# Mutating a minibinder against a DinB-like protein

The target is a DinB-like domain-containing protein from Actinomycetes.

Target sequence: MPIEPDTKDWTWVLHERCPECGFDPLEVDRDDLGRRIRHAAAAMHQRLHGEAVAERPDDATWSPLEYAAHVRDVCGVMETRLHQLLHEDDPEFANWDQDRAAVDGDYASQDPEHVAAALDLAAASLANAADAVPTDAWDRTGRRSNGSVFTVRTLLEYALHDLEHHAFDVTRAR

Starting binder sequence: SKEELEEIFREKAEELAEEAGGNPDKFYDDLLEFAVELYLEEGYDAKDLAELVIEYTFIFFEEYIQ

Here is the predicted structure of the unmutated complex.
């Protein structure tokens, strides 16, 4: 059963500290992106070995399993966009509808072991990609179809926030 | 062995690239699923698999996206 769609534009976190999870764009060191991506993913993976992983804490909040499946897919979307920014000049890419993806993929019914494995591999791949960004490529730009502008740096910071925010959600929630 | 894994991955990646029709999201999703199957069913090392996923995603962008 889907939750109410999240229509917020989360790009504001690239400029301000997130009041919920504490993510601060001013404290992000690009040399730490890969390590932090892996750390957040490991926390979510570990949560899937816990209790009640398929239970939503309320009608408006995903279960740990659903958030882990979401983060798995965020890693893939962000990795393909990163490759676009690295290979193309100021590319435009489609807005990814995370609520639609969750419904179409039926995240709630997915196998926790499979989700945990896929999350580990997807996050490791994104972290490896972040570690491999050439020194002179961090300011390469791209544009989301809704008008938002990203650089390689801010795309990866945006992705990192999503991972750390949801790792925070699942480690505090049951 | 690592050499066997690289050959298996290369052959599958070529098949998936043809099936993707230039769609990088489809290519990545199918390649990741293959990597998960190898990890869970065949016991290949997760670090090796993750390195191959990024390698072949990069190759896809170089060879199949113009």
């Amino acid at each position: 059963m889907p939750i109410e769609p999240d229509t917020k534009d989360w790009t504001w976190v690239l400029h301000e500290r997130c009041p919920e999870c504490g993510f601060d764009p001013l404290e992000v060191d690009r040399d730490d992106l890969g390590r932090r991506i892996r750390h957040a993913a490991a926390a979510m993976h570990q949560r899937l070995h816990g209790e009640a992983v398929a239970e939503r804490p309320d009608d408006a909040t995903w279960s740990p399993l659903e958030y882990a499946a979401h983060v798995r897919d965020v890693c893939g979307v962000m990795e393909t966009r990163l490759h676009q920014l690295l290979h193309e000049d100021d590319p435009e890419f489609a807005n990814w509808d995370q609520d639609r993806a969750a419904v179409d993929g039926d995240y709630a019914s997915q196998d926790p072991e499979h989700v945990a494995a896929a999350l580990d591999l997807a996050a490791a791949s994104l972290a490896n990609a972040a570690d491999a960004v050439p020194t002179d490529a961090w300011d390469r730009t791209g544009r989301r179809s809704n008008g938002s502008v990203f650089t390689v740096r801010t795309l990866l910071e945006y992705a990192l926030h999503d991972l750390e925010h949801h790792a925070f959600d699942v480690t505090r929630a049951r | 062995s690592k050499e066997e894994l690289e050959e298996i991955f290369r052959e599958k990646a070529e098949e998936l690239a043809e099936e993707a029709g230039g769609n990088p999201d489809k290519f990545y999703d199918d390649l990741l699923e293959f990597a998960v199957e190898l990890y869970l069913e065949e016991g290949y090392d997760a670090k090796d698999l993750a390195e191959l996923v990024i390698e072949y995603t990069f190759i896809f962008f170089e060879e199949y996206i113009q």

All structures and binding outcomes here are computed predictions, with no measurements behind them.

## Round 1: Serine in place of Ala35

With serine in place of the binder's Ala35, the target is predicted to be bound about as well as by the starting design. Either side chain, on helix 2, only grazes target Leu121, so a small added hydroxyl seems to matter little. Alanine stays.

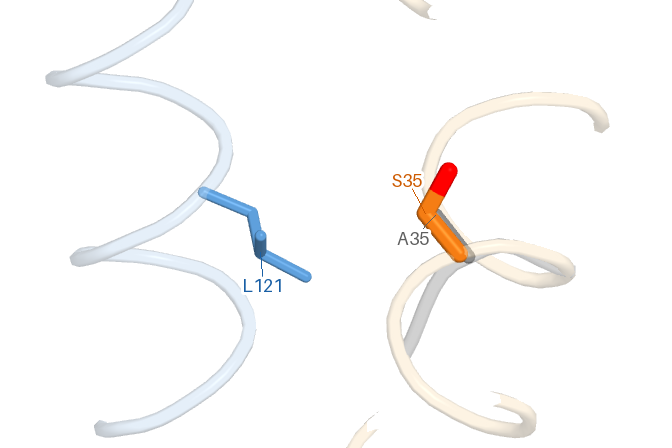
Serine (new, orange) replaces Ala35 (old, gray) beside target Leu121 (blue). In every panel, a dashed line is a polar contact in that particular model; the text goes by what most predictions agree on, which may be fewer bonds.

## Round 2: Tyrosine in place of Phe61

Predicted binding is reduced with tyrosine in place of Phe61, on binder helix 3. Phenylalanine rests against target Thr80, His83, Gln84 and His87. Tyrosine hydrogen-bonds to the Thr80 backbone and keeps His83 and Gln84, but loses His87. The new bond may not repay the disturbed ring packing, and phenylalanine stays.

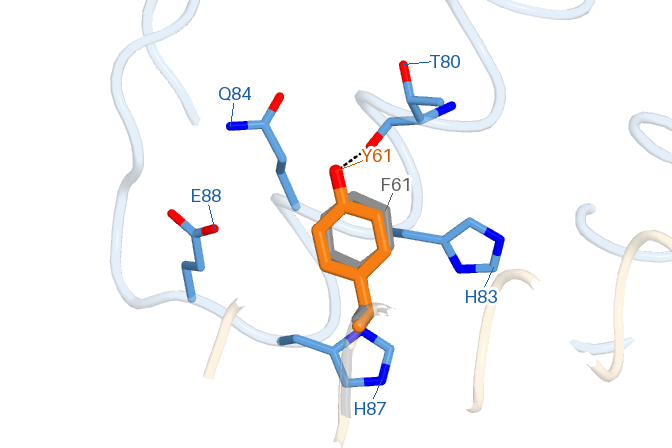
Tyrosine replaces Phe61 near target Thr80, His83, Gln84 and His87.

## Round 3: Serine, tryptophan, tyrosine and serine in place of Pro24, Leu32, Phe58 and Phe61

Per the model, these four mutations together probably impair recognition of the target. Trp32 keeps leucine's contact with target Leu121 but trades Ala122 for Ser125. Binder Ser24, Tyr58 and Ser61 find no lasting partners, giving up both phenylalanines' contacts around target His83 and His87.

The binder shifts, and its Asp25 and Tyr28 let go of target Thr80. No single mutation can be blamed, and none is kept.

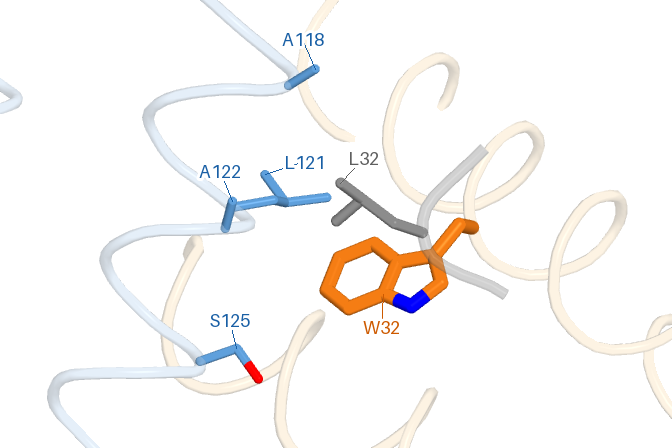
Tryptophan replaces Leu32 near target Ala118, Leu121, Ala122 and Ser125.

## Round 4: Threonine in place of Phe61

Between the starting design and the variant with threonine in place of Phe61, the better predicted binder is the starting design, by far. The variant cannot be placed reliably on the target, so its contacts are unknown. A short, polar side chain presumably cannot cover the surface from target Thr80 to His87 as the ring does.

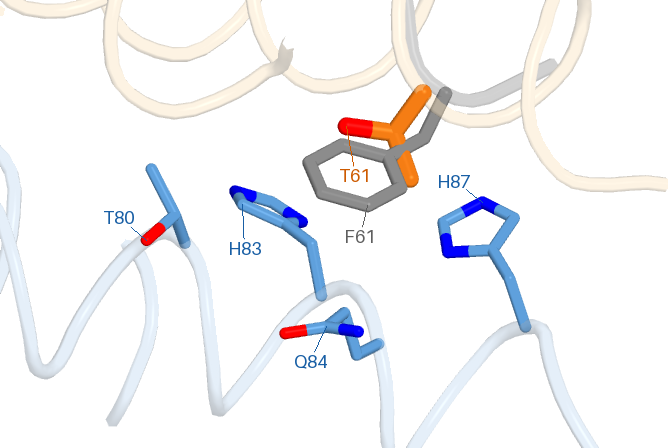
Threonine replaces Phe61, overlaid on the earlier pose beside target Thr80, His83, Gln84 and His87.

## Round 5: Glutamine in place of Asp25

With glutamine in place of Asp25, on binder helix 2, the target is expected to be bound better than by the starting design. Aspartate only hydrogen-bonds to target Thr80. Glutamine keeps that bond, adds one to the backbone of target Gly76, and lies against Val77 and Thr80. Greater reach and the loss of charge plausibly suit this uncharged patch. Gln25 is carried forward.

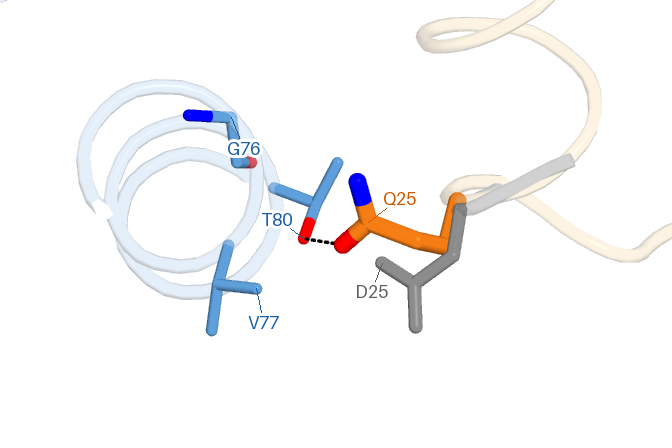
Glutamine replaces Asp25 beside target Gly76, Val77 and Thr80.

## Round 6: Histidine in place of Phe58

Modelled binding is essentially unchanged with histidine in place of Phe58, on binder helix 3. In the best design so far, phenylalanine leans on target His87, whereas histidine only brushes His83 and His87. This ring appears less important than the binder's Phe61. The mutation is not kept.

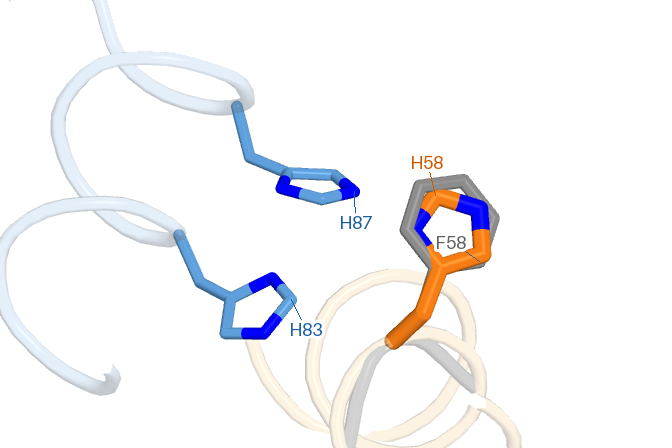
Histidine replaces Phe58 near target His83 and His87.

## Round 7: Glutamate in place of Gln25

Per the model, glutamate in place of Gln25 probably impairs recognition severely. Glutamate still touches target Thr80, but loses both hydrogen bonds and the Val77 contact. The two side chains are almost the same size, which points to chemistry: glutamate cannot donate a hydrogen bond, and its charge is costly to shield from water. Glutamine stays.

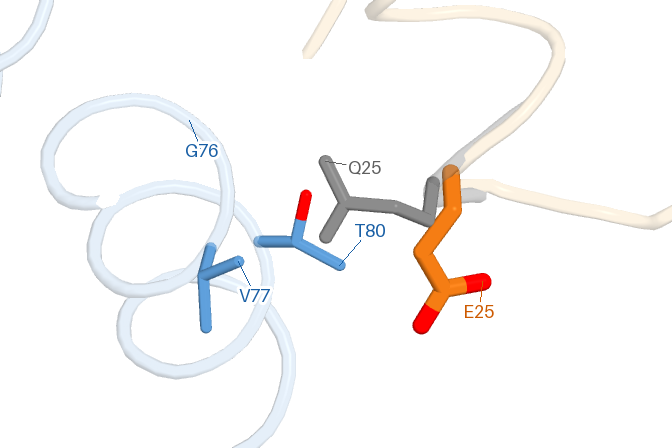
Glutamate replaces Gln25 beside target Gly76, Val77 and Thr80.

## Round 8: Isoleucine in place of Val53

Between the best design so far and the variant with isoleucine in place of Val53, the better predicted binder is the variant. Both residues, on helix 3, sit against target Ser125. Nearby, binder Leu49 gains a contact with target Leu121 as binder Val36 loses one, and binder Tyr28 leaves target Glu79. The extra carbon may adjust how the helices settle, though the contacts give no clear explanation. Ile53 is carried forward.

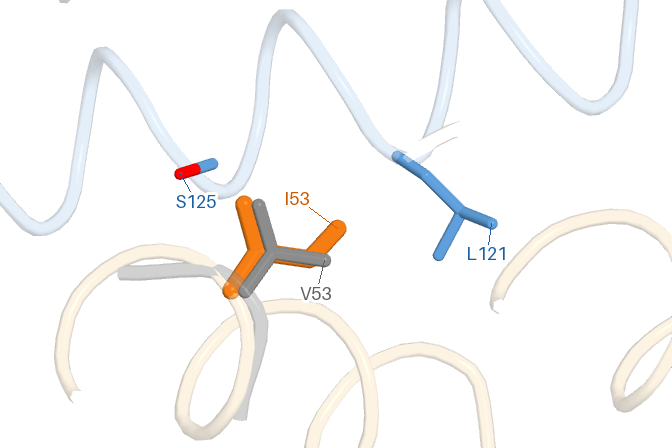
Isoleucine replaces Val53 near target Leu121 and Ser125.

## Round 9: Histidine in place of Phe58, alongside Ile53

With histidine in place of Phe58 in this updated binder, the target is predicted to be bound about as well as before. This time both rings meet target His87, suggesting that either can serve. Phenylalanine stays.

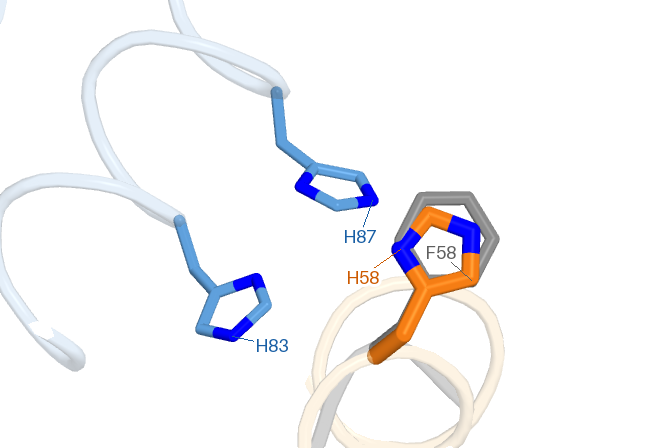
Histidine replaces Phe58 beside target His83 and His87.

## Round 10: Methionine in place of Gln25

Computed binding is about the same with methionine in place of Gln25. Glutamine here touches target Val77 and hydrogen-bonds to Thr80, while methionine lies along Gly76, Val77 and Thr80 without that bond. A long, neutral side chain can apparently make up for the bond through packing. Glutamine is retained.

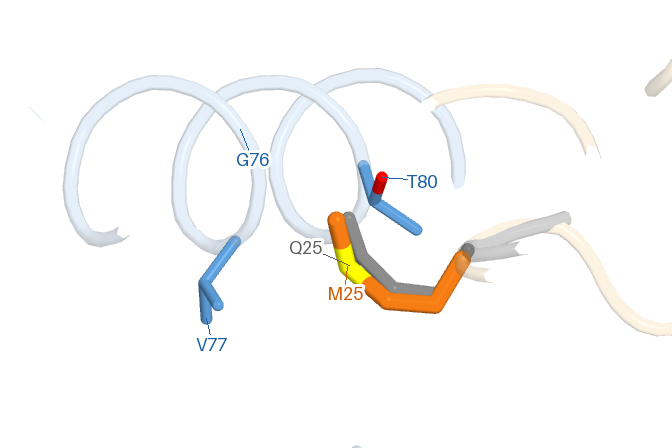
Methionine replaces Gln25 beside target Gly76, Val77 and Thr80.

## Round 11: Glycine, glutamine, alanine and histidine in place of Ser1, Gly21, Ile54 and Phe58

Per the model, these four mutations together probably enhance recognition. Binder loop positions 1 and 21 have no stable target contact before or after. On helix 3, Ile54 lies against target Asn128 and Ala129, whereas Ala54 meets target Ser125 and hydrogen-bonds to it through its own backbone. The ring at binder position 58 switches from target His87 to His83, and binder Tyr28 regains target Glu79.

The smaller alanine may let the helix sit closer, but its contribution is not isolated. All four are carried forward.

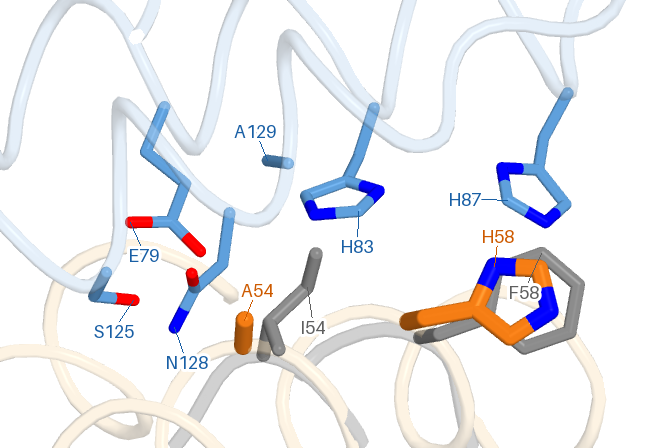
Alanine and histidine replace Ile54 and Phe58 near target His83, His87, Ser125, Asn128 and Ala129.

## Round 12: Methionine in place of Leu40

Between the best design so far and the variant with methionine in place of Leu40, neither is predicted to bind clearly better. Both hydrophobic side chains reach from helix 2 to target Glu113, His114 and Ala117, and seem to do the same job. Leucine stays.

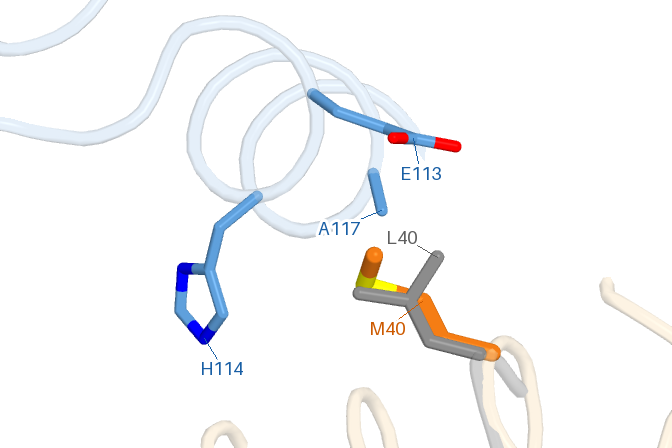
Methionine replaces Leu40 near target Glu113, His114 and Ala117.

## Round 13: Asparagine in place of Glu62

With asparagine in place of Glu62, on binder helix 3, the target is expected to be bound about equally well. Glutamate's packing against target His87 becomes a hydrogen bond, while binder His58 loses target His83. These changes may cancel, or the bond may simply replace one with water. Glutamate stays.

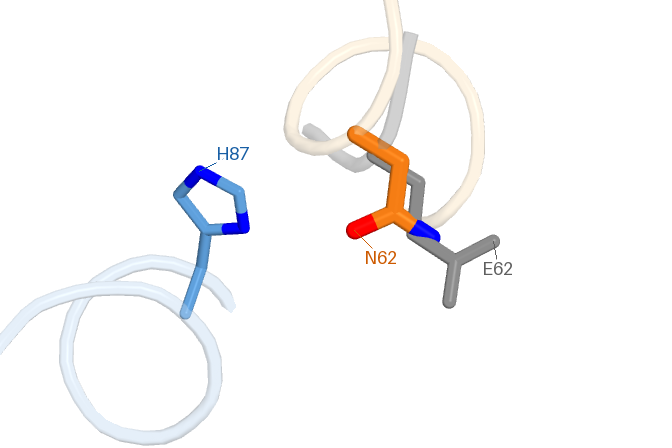
Asparagine replaces Glu62 beside target His87.

## Round 14: Glutamate in place of Ala35

Predicted binding is sharply reduced with glutamate in place of Ala35. Both only skim target Leu121, so direct contacts do not explain the drop. Elsewhere, binder Gln25 and Tyr28 lose packing against target Thr80, as does binder Ala54 against target Ser125. Since serine is tolerated here, glutamate's bulk or charge may unsettle the helices. Alanine stays.

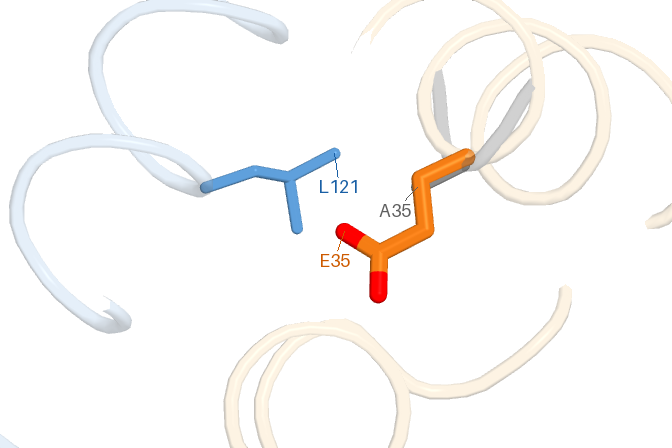
Glutamate replaces Ala35 near target Leu121.

## Round 15: Glycine in place of Gln21

Per the model, restoring glycine in place of Gln21 probably leaves recognition intact. Neither loop residue holds a contact with the target, and the tie suggests that Gln21 contributes little to the gain in round 11. The design keeps glutamine.

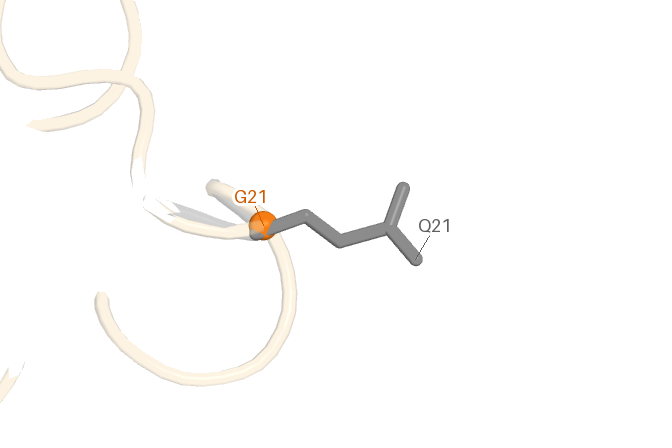
Glycine replaces Gln21, with no target residue close enough to show.

## Round 16: Methionine in place of Glu51

Between the best design so far and the variant with methionine in place of Glu51, the prediction favors neither. Both side chains, on helix 3, scarcely reach target Asn128, which may be why removing the charge matters so little. Glutamate stays.

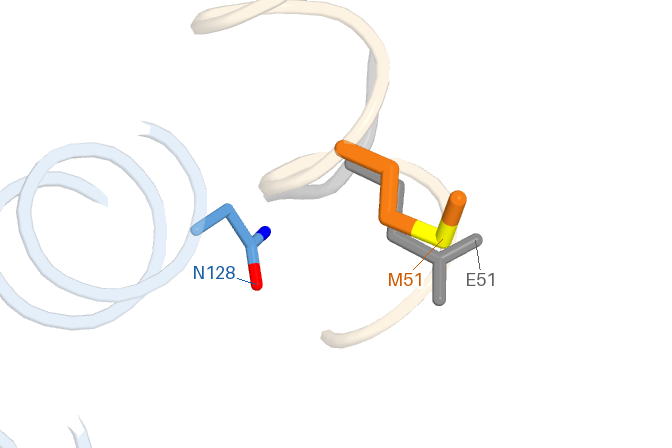
Methionine replaces Glu51 near target Asn128.

## Round 17: Glutamine, methionine, valine and asparagine in place of Pro24, Gln25, Leu49 and Thr57

Following these four mutations, the target is predicted to be bound far worse than by the best design so far. Gln24 presses on target Thr80, which proline only grazes, while Met25 gains target Gly76 but loses Val77 and the Thr80 hydrogen bond. Val49 keeps target Leu121. Asn57 leaves target His83 to hydrogen-bond with Glu79.

Losses spread across the interface: binder Tyr28 leaves target Thr80, Leu40 leaves target His114, and Ala54 loses its bond to target Ser125. Met25 alone is tolerated in round 10, so the other mutations or their combination are the likelier cause. None is kept.

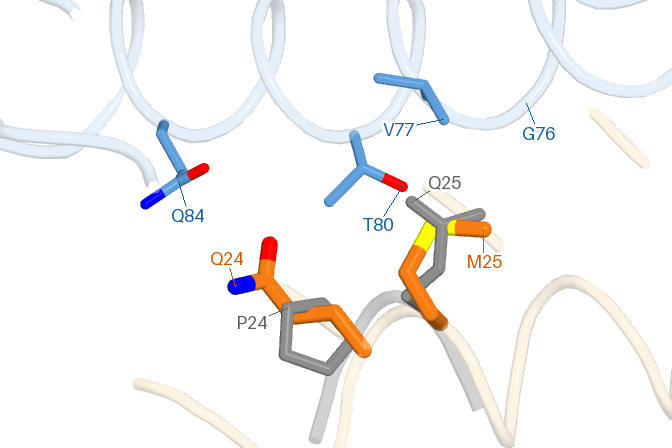
Glutamine and methionine replace Pro24 and Gln25 near target Gly76, Val77, Thr80 and Gln84.

## Round 18: Leucine in place of Glu62

Modelled binding is roughly unchanged with leucine in place of Glu62. Leucine hardly reaches target His87, against which glutamate rests. Together with the asparagine result, this suggests a dispensable contact. Glutamate stays.

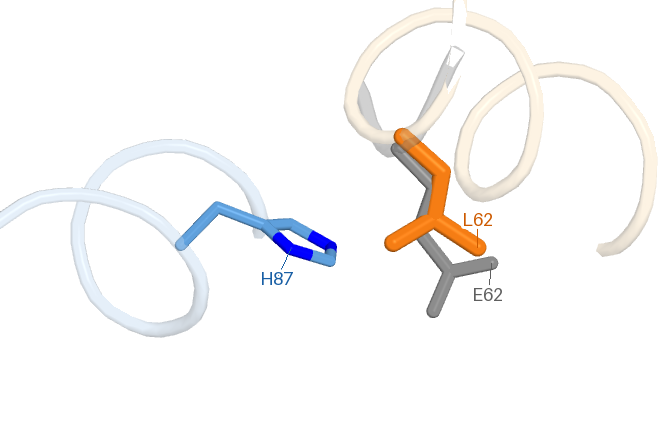
Leucine replaces Glu62 beside target His87.

## The final design

The best design overall comes from round 11 and differs from the start by Gly1, Gln21, Gln25, Ile53, Ala54 and His58. It is predicted to bind far better than the starting design, with a confidently modelled interface.

Final binder sequence: GKEELEEIFREKAEELAEEAQGNPQKFYDDLLEFAVELYLEEGYDAKDLAELIAEYTHIFFEEYIQ

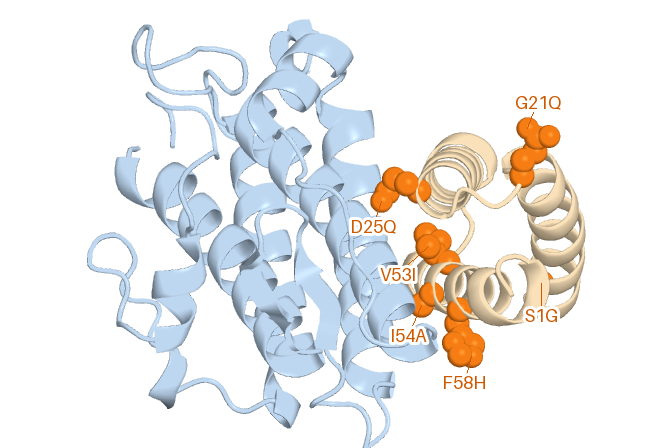
The final complex shows the target in pale blue, the binder in pale orange and the mutated side chains as orange spheres.

## What this target wants from a binder

Around target Thr80, the predictions favor phenylalanine at binder position 61 and a long, uncharged residue, glutamine or methionine, at 25. Facing target Ser125, they favor isoleucine over valine at 53. Alanine at 54 belongs to a favorable combination but is untested alone.

Binder Tyr28, Leu32, Val36, Tyr39, Leu40 and Leu49 supply a largely hydrophobic face, and Glu33 hydrogen-bonds to target His114. Of these, only position 40 is varied alone, and it accepts methionine. Binder positions 21, 51, 58 and 62 also tolerate the single mutations tried.

The predictions disfavor negative charge at binder position 25, glutamate at 35 in place of a small residue, and tyrosine or threonine at 61. A new hydrogen bond is not enough by itself: the predictions seem to reward one when good packing comes with it.